# Side-chain swaps in a minibinder against GrpE

The surface that the binder covered on GrpE, a protein from Gammaproteobacteria, was a largely hydrophobic face formed by neighbouring helices and the loop joining them. The binder was a helical miniprotein of 64 residues.

Target sequence: MGKEEKNNIEDKALDNEQEMDQESTSKAVEELSIEEQLERARDTIKELEETCDSFKDEALRARAEMENVRKRAERDVSNARKFGIEKFAKELLPVIDSIEQALKHEVKLEEAIAMKEGIELTSKMLVDTLKKNGLEELDPKGEKFDPNLHEAMAMIPNSEFEDNTIFDVFQKGYMLNGRVVRAAKVVIVKN

Starting binder sequence: MFDESEEEIIDILIELMVRVESKYVDDIEELERAFRELFREKGIGSVREMISGMLDYFLKELNS

Here is the predicted structure of the unmutated complex.
Amino acid sequence: MGKEEKNNIEDKALDNEQEMDQESTSKAVEELSIEEQLERARDTIKELEETCDSFKDEALRARAEMENVRKRAERDVSNARKFGIEKFAKELLPVIDSIEQALKHEVKLEEAIAMKEGIELTSKMLVDTLKKNGLEELDPKGEKFDPNLHEAMAMIPNSEFEDNTIFDVFQKGYMLNGRVVRAAKVVIVKN
Amino acid sequence: MFDESEEEIIDILIELMVRVESKYVDDIEELERAFRELFREKGIGSVREMISGMLDYFLKELNS
């Protein structure tokens, strides 16, 4: 199917066969033709090397662009997961607060104690599942105040602690995948 | 519509709600089905006050 014509197909090679008294001319033509063939071969190699270099550059740029597209797609998927669960988690924070408040209610009947313990177990499963999805609790008692994570609700003097130490936590805060969804409401020390 | 992570959390919330309401309802499977449909139709925001109220009422009743 494929026919390769090397440079052995010259212009008018068939016409030159009639001059048989060309043995000297034939050799001279071959000697000059050999030098011309070598120069043509060198020019062809140079052109092919330049073409290969161009293809290498194009391939490197295409690979770089593909890598950028892949990284962008990975970020977009990560952000979609983070964004999708964030609104859901924010709506659950009041539920978590309410469950914790309800469970502080002391019960004395034996049957009620067992039922409360079941609710406590299920509530722990809820919080643990939220933690697996990137929810982190901010309960920073004794830590240094950070306005990015905490909201100061009150200030008290206390010489036992450094300025801006968190003395107590009114309301736990929460972070989701590194973003604060609710700041912890705290009391800080101000001397 | 909830994704896989949200569905897992909703399953736990339904379990909690069923534990609280099973004292007042005989058909646990129907109760669970009703809560699941409620979450799918109304979303989590519409249920948060109901959950709080259910827990508050339940624990108050157990102490009385």

Binder helix 1 ran from target F88 and N133 towards target G118 and I119, while helix 3 followed the stretch from target E91 to H105. All structures and effects on binding were computed, not measured, and may be mistaken. Each variant was made from, and compared with, the working design, meaning the best design up to that point. Swaps always refer to binder residues.

## S52→M

S52, on helix 3, only grazed target S98. With methionine in its place, predicted affinity increased, and the swap was kept. M52 rested against target P94 and V95, suggesting that its long, nonpolar side chain reached a hydrophobic patch too distant for serine.

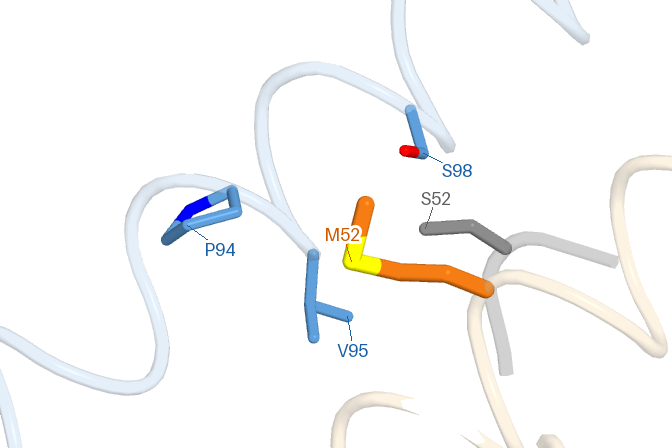
S52→M beside target P94, V95 and S98, with the old side chain gray, the new one orange and target residues blue. Only one of the repeated predictions is pictured each time, with dashes for its possible hydrogen bonds; some don't hold up in repeat predictions, and the text doesn't count them.

## L55→V

L55, on helix 3, lay against target S98 and I99. The valine variant underperformed in silico and was dropped. V55 retained both partners, but binder I44 lost its contact with target E91. The shorter, β-branched side chain may have filled the site less well and subtly changed how the helix sat.

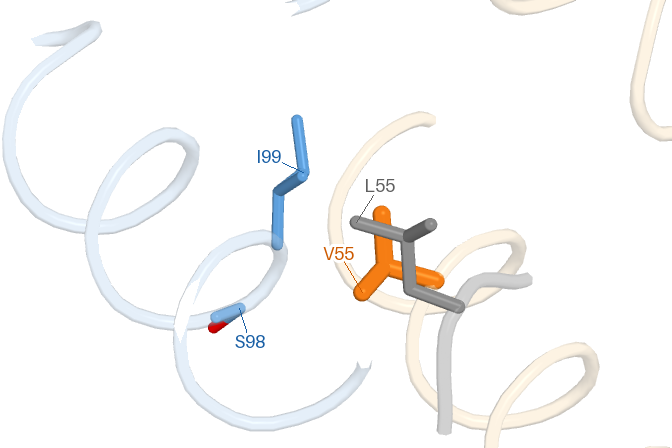
L55→V with target S98 and I99.

## E15→T, M52→R and F58→Y

Binder E15 touched target T122, M52 covered target P94 and V95, and F58 met target M115 and I119. Together the swaps lowered predicted affinity, and the variant was set aside. The binder shifted: T15 and R52 only brushed the target, Y58 kept target M115 but not I119, and binder R48 left target E91. Giving up the methionine's hydrophobic contacts was a plausible cause, although it was not tested separately.

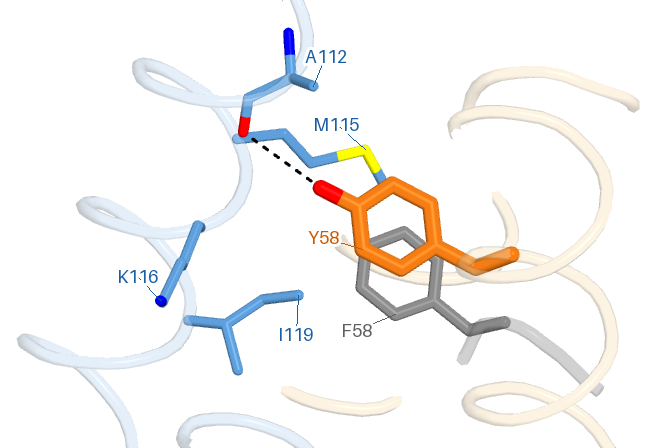
F58→Y among target A112, M115, K116 and I119.

## S5→H, V20→R and I44→Q

Binder S5 formed a hydrogen bond with target N133, V20 lightly touched target I119, and I44 nestled against target F88, E91 and L92. The combination was predicted to destabilize the complex severely and was discarded. No reliable binding arrangement emerged, so new contacts could not be assigned. Polar side chains at positions 20 and 44 may have been costly to bury against nonpolar surface.

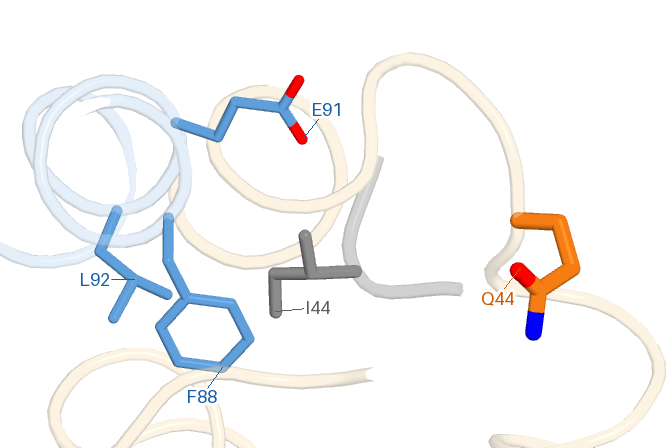
I44→Q, overlaid on the working design's pose, with target F88, E91 and L92.

## I12→V, K23→Q and L55→V

Binder I12 sat against target M125, L126 and T129, K23 skimmed target M115, and L55 contacted target S98 and I99. Predicted affinity was far lower after these swaps, and the working design stood. The variant could not be placed on the target with confidence. L55→V had already been unfavorable alone, and trimming a hydrophobic side chain on the other contacting helix perhaps compounded the loss.

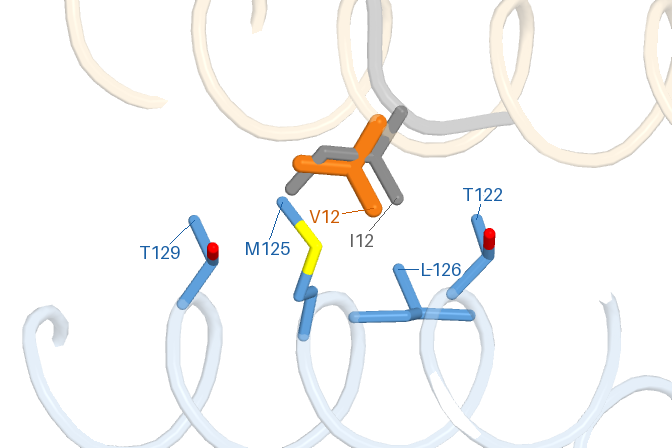
I12→V with target T122, M125, L126 and T129.

## E6→D

E6, early in helix 1, leaned on target F88. Shortening it to aspartate was expected to hurt binding greatly, and glutamate was retained. The binder's position became uncertain, leaving no contacts to explain the result. Since the charge was unchanged, glutamate's longer reach or its greater tendency to form helices may have mattered.

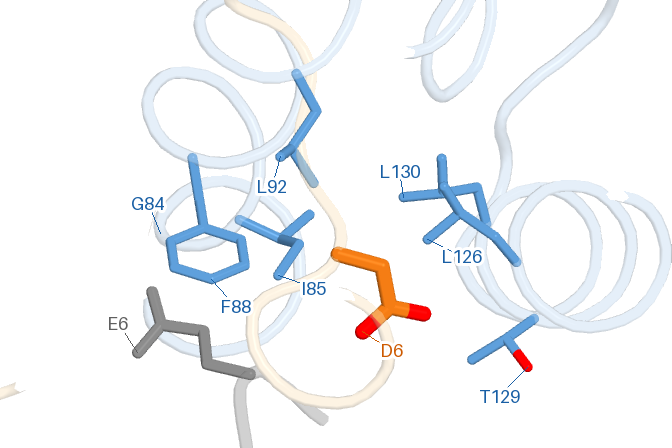
E6→D, superimposed on the working design's pose, near target G84, I85, F88 and L92.

## R19→N, V20→L, F58→Y and E61→Y

Binder R19 lay over target G118 and I119, with hydrogen bonds to target T122 and the G118 backbone. V20 just reached target I119, F58 touched target M115 and I119, and E61 had no lasting partner. This variant outperformed the working design in silico and replaced it.

N19 formed a hydrogen bond with the backbone of target M115, L20 settled onto target I119, and Y58 preserved the phenylalanine's contacts. Y61 only grazed target E111, which gained a salt bridge to binder K23. Binder I12 also picked up target T122, while L16 lost target I99. Fuller hydrophobic coverage and the new polar pairings could both have contributed, but no single swap could be credited.

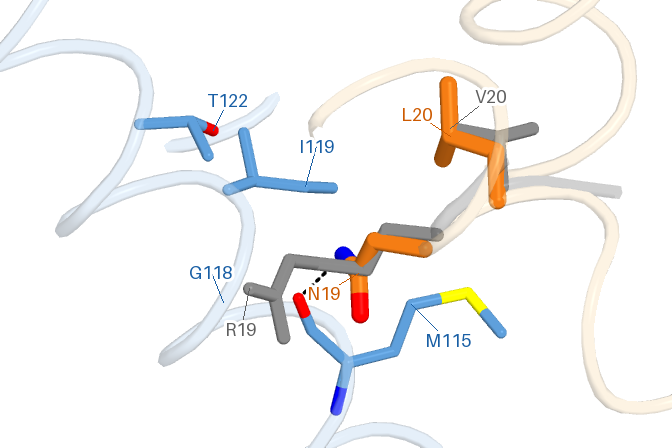
R19→N and V20→L facing target M115, G118, I119 and T122.

## F2→I, L16→M and M52→I

F2, in the binder's opening loop, touched target F88; L16 met target I119; and M52 spanned target P94, V95 and S98. Predicted affinity decreased sharply, so none of the swaps was kept. I2 made no stable contact, M16 moved to target I99 and T122, and I52 held target P94 and V95. Despite some gains elsewhere, binder L13 lost target L92 and L126, and N19 lost its packing against target G118. Helix 1 was probably less well seated.

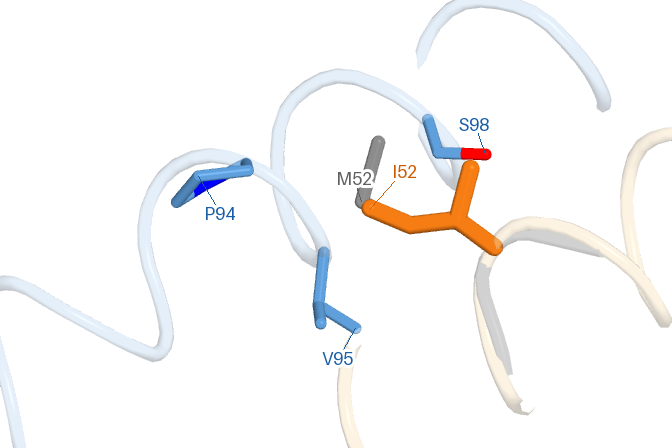
M52→I next to target P94, V95 and S98.

## E8→T, Y58→L and N63→H

Binder E8 contacted target T129 and formed a salt bridge with target K132. Y58 covered target M115 and I119, and N63 shared a hydrogen bond with target H105. The variant underperformed by a wide margin in silico and was abandoned. It had no dependable bound structure. Removing an aromatic ring while disturbing polar contacts at both ends of the interface may have cost too much support.

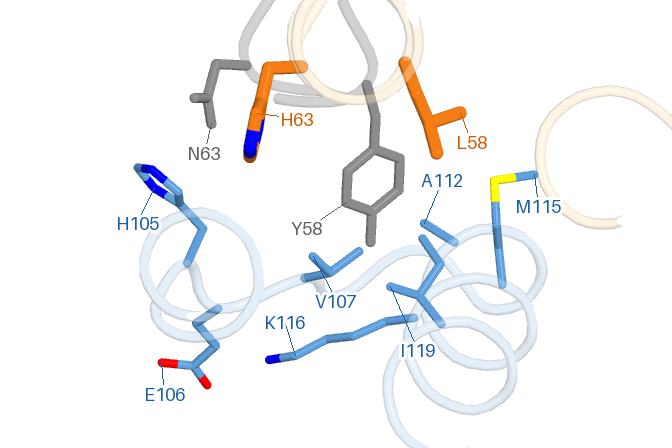
Y58→L and N63→H near target H105, V107, M115 and I119.

## E15→T, A34→R and G53→R

Binder E15 rested on target T122, whereas A34 on helix 2 and G53 on helix 3 made no persistent contact with the target. The swaps were predicted to stabilize the complex and were all carried forward. T15 still touched target T122 and neither arginine engaged the target, so the contacts did not explain the gain. Replacing a helical glycine, or reducing the negative charge of a binder facing an acidic target, might have helped.

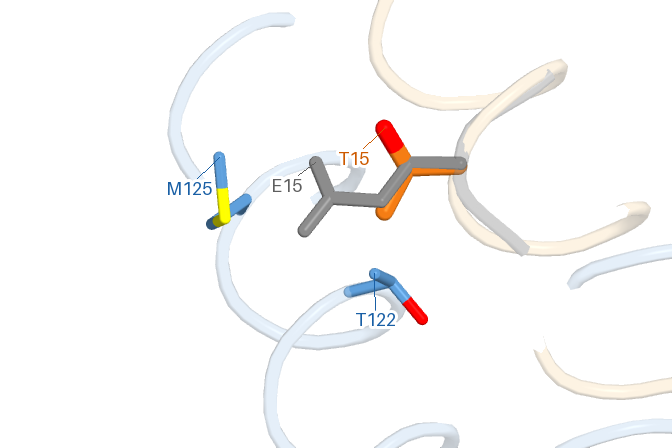
E15→T alongside target T122 and M125.

## F2→Y

The ring of binder F2 lay against target F88. Adding a hydroxyl group left predicted affinity essentially unchanged, and the working design stayed as it was. Y2 made the same contact, which presumably depended on the ring common to both residues.

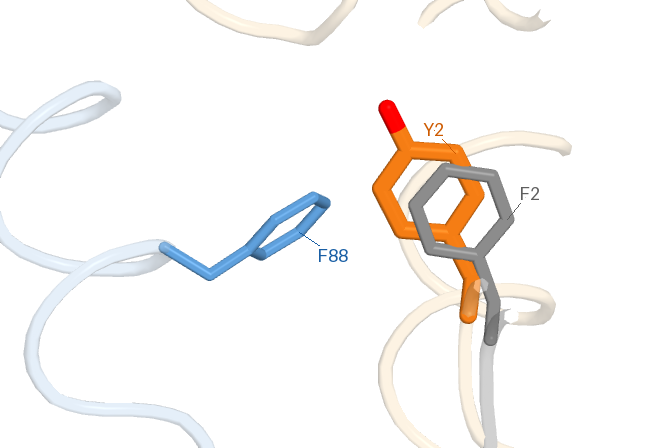
F2→Y with target F88.

## E6→F, K23→R, I44→L and Y58→H

Binder E6 touched target F88, and K23 paired with target E111. I44 contacted target F88, E91 and L92, while Y58 reached target A102, M115 and I119. Changing them together was expected to hurt binding severely, and the variant was rejected. No trustworthy placement was found. K23→R and I44→L were chemically conservative but altered shape, while histidine offered less nonpolar surface than tyrosine. Position 6 had also been sensitive on its own, so several causes were possible.

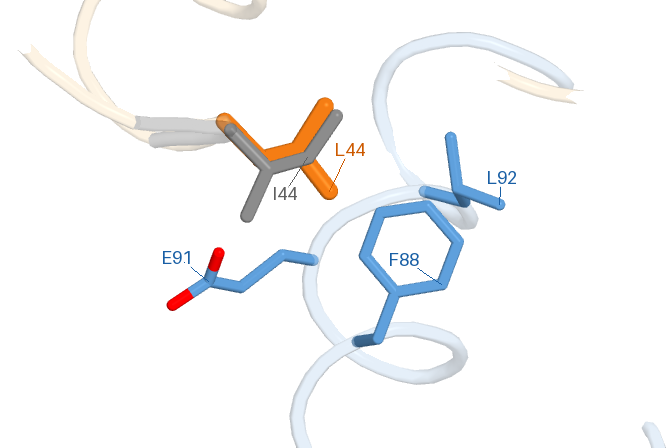
I44→L among target F88, E91 and L92.

## E6→Y, I10→V, L13→I and L55→Y

Binder E6 and I10 both bordered target F88, L13 met target L92 and L126, and L55 lay on target S98 and I99. Predicted affinity fell steeply, and the swaps were not adopted. The bound arrangement was again unresolved. Tyrosine may have crowded the site at position 55, and the other swaps may have spoiled the fit around target F88 and L92.

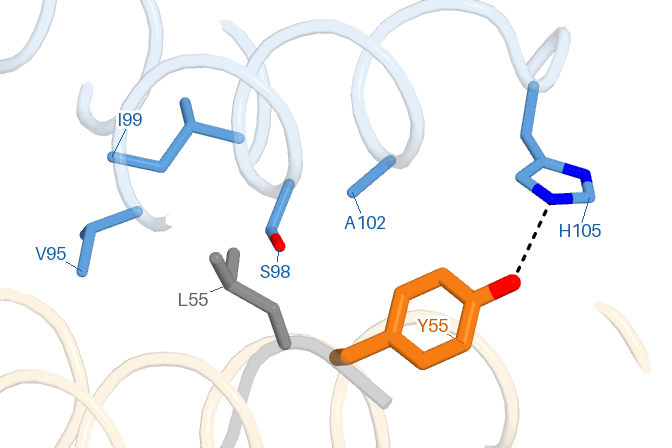
L55→Y with target V95, S98, I99, A102 and H105.

## T15→K

T15, on helix 1, sat against target T122. The lysine variant performed about equally in silico, so threonine remained. K15 made only glancing contact with target T122 and M125, which suggested that close packing at this position contributed little.

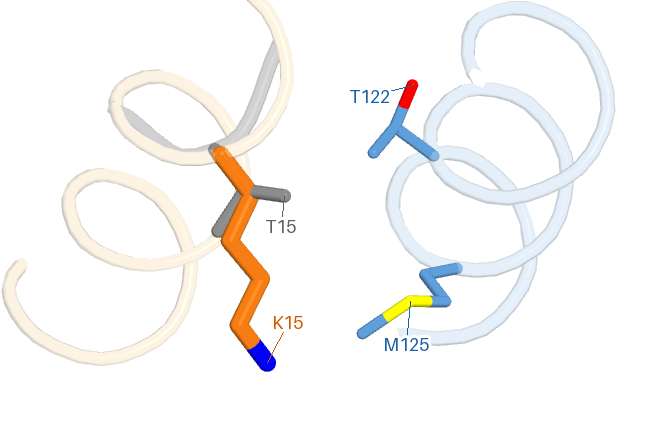
T15→K beside target T122 and M125.

## L62→I

L62, near the end of helix 3, touched V107 in the target's loop. Predicted affinity was higher with isoleucine, which entered the working design. I62 contacted both target H105 and V107. Nearby, binder Y58 gained target K116, and Y61 gained target A112 and M115. The different branching apparently let this end of the helix fit more closely without adding side-chain volume.

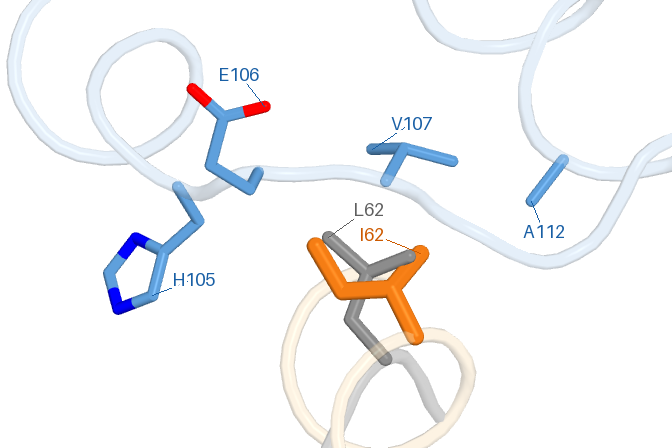
L62→I near target H105, E106, V107 and A112.

## F2→Y, I44→V and R48→A

Binder F2 touched target F88, and I44 met target F88, E91 and L92. R48 formed a salt bridge with target E91 and lay across target P94 and V95. The set was expected to help binding and was adopted. Y2 and V44 preserved the earlier contacts, while A48 only skimmed the surface. Elsewhere, binder E6, I9 and Y61 gained target I85, T129 and L109, respectively. As F2→Y had earlier been neutral, the smaller helix 3 side chains may have allowed a closer overall fit that outweighed the lost salt bridge.

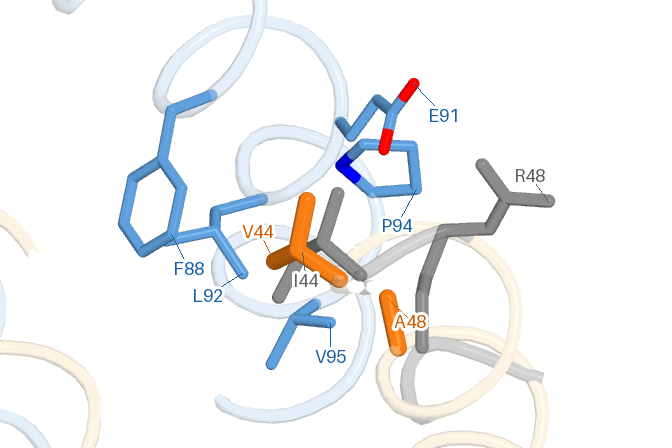
I44→V and R48→A facing target F88, E91, L92, P94 and V95.

## L59→V

L59, on helix 3, contacted target A102 and H105. Valine was expected neither to help nor to hurt, and leucine stayed. V59 kept both partners. Binder N63 gained a hydrogen bond to target H105 while Y61 lost one to target E111, changes that may have offset each other.

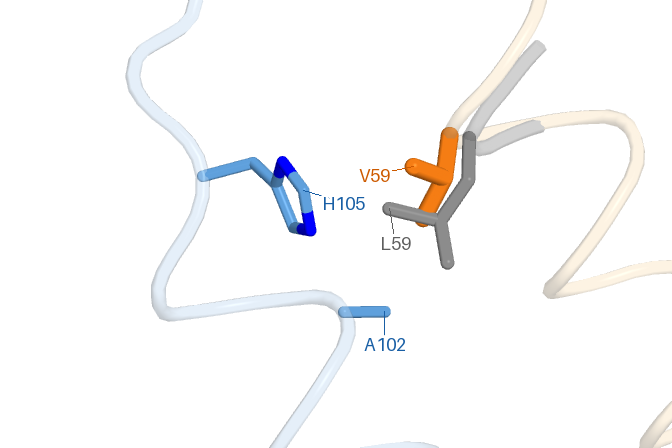
L59→V with target A102 and H105.

## N19→Q, K23→P and L59→V

Binder N19 touched target G118 and bonded to the backbone of target M115, K23 formed a salt bridge with target E111, and L59 met target A102 and H105. Predicted affinity hardly moved, and the working design was retained. Q19 formed hydrogen bonds with target T122 and the G118 backbone, P23 rested on target M115, and V59 kept the leucine's partners. Binder L16 gained target I99, but I12 and L16 lost target T122, and Y58 lost target K116. These gains and losses seemingly balanced.

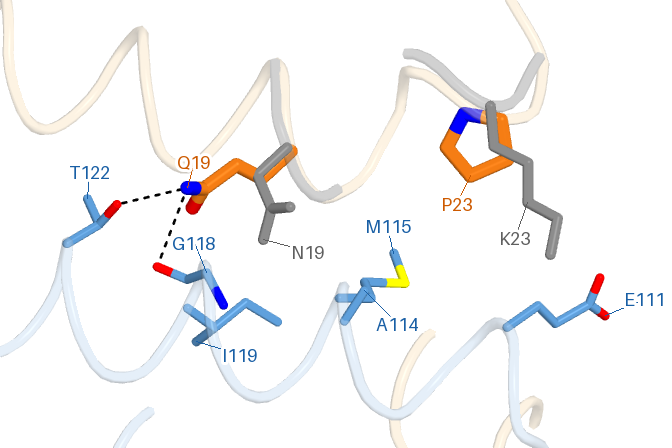
N19→Q and K23→P near target E111, M115, G118 and T122.

## The resulting design and the target's preferences

The best design overall was the one produced by F2→Y, I44→V and R48→A. It also carried E15→T, R19→N, V20→L, A34→R, S52→M, G53→R, F58→Y, E61→Y and L62→I. It far outperformed the starting design in silico, and its interface was modelled with confidence.

Final binder sequence: MYDESEEEIIDILITLMVNLESKYVDDIEELERRFRELFREKGVGSVAEMIMRMLDYYLKYINS

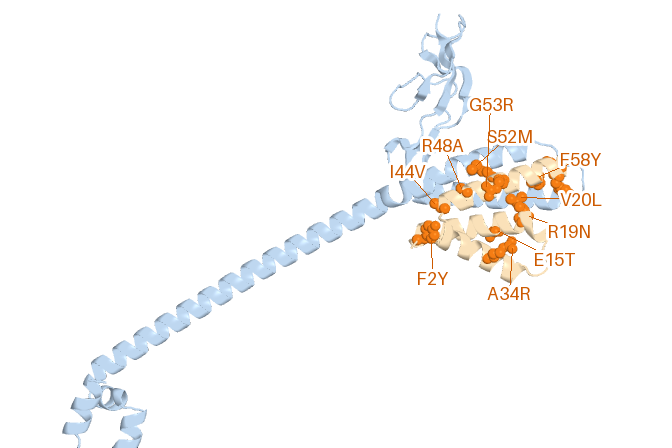
The whole final complex, with the target pale blue, the binder pale orange and side chains that differ from the start as orange spheres.

The predictions favored a continuous hydrophobic face across helices 1 and 3. On helix 1, the aliphatic I9, I10, I12, L13, L16 and L20 covered target F88, L92 and the helix from I119 to L130. On helix 3, the preferred residues were methionine at 52 over target P94 and V95, leucine at 55 against target I99, and isoleucine at 62 beside the target's loop. Tyrosines at 58 and 61 around target M115, and compact nonpolar residues at 44 and 48, were favored within combinations. Polar contacts bordered this core, linking binder S5, N19, K23 and the G45 backbone to target N133, M115, E111 and E91, respectively.

Binder position 2 accepted either phenylalanine or tyrosine, and positions 15 and 59 tolerated the alternatives tried singly. The clearest changes to avoid were shortening binder E6 or L55. Combinations that put polar residues at 20, 44 or 52, replaced Y58 with leucine or histidine, or reshaped binder I10, I12, L13 or L16 also lowered predicted affinity, although the share of each swap remained unresolved.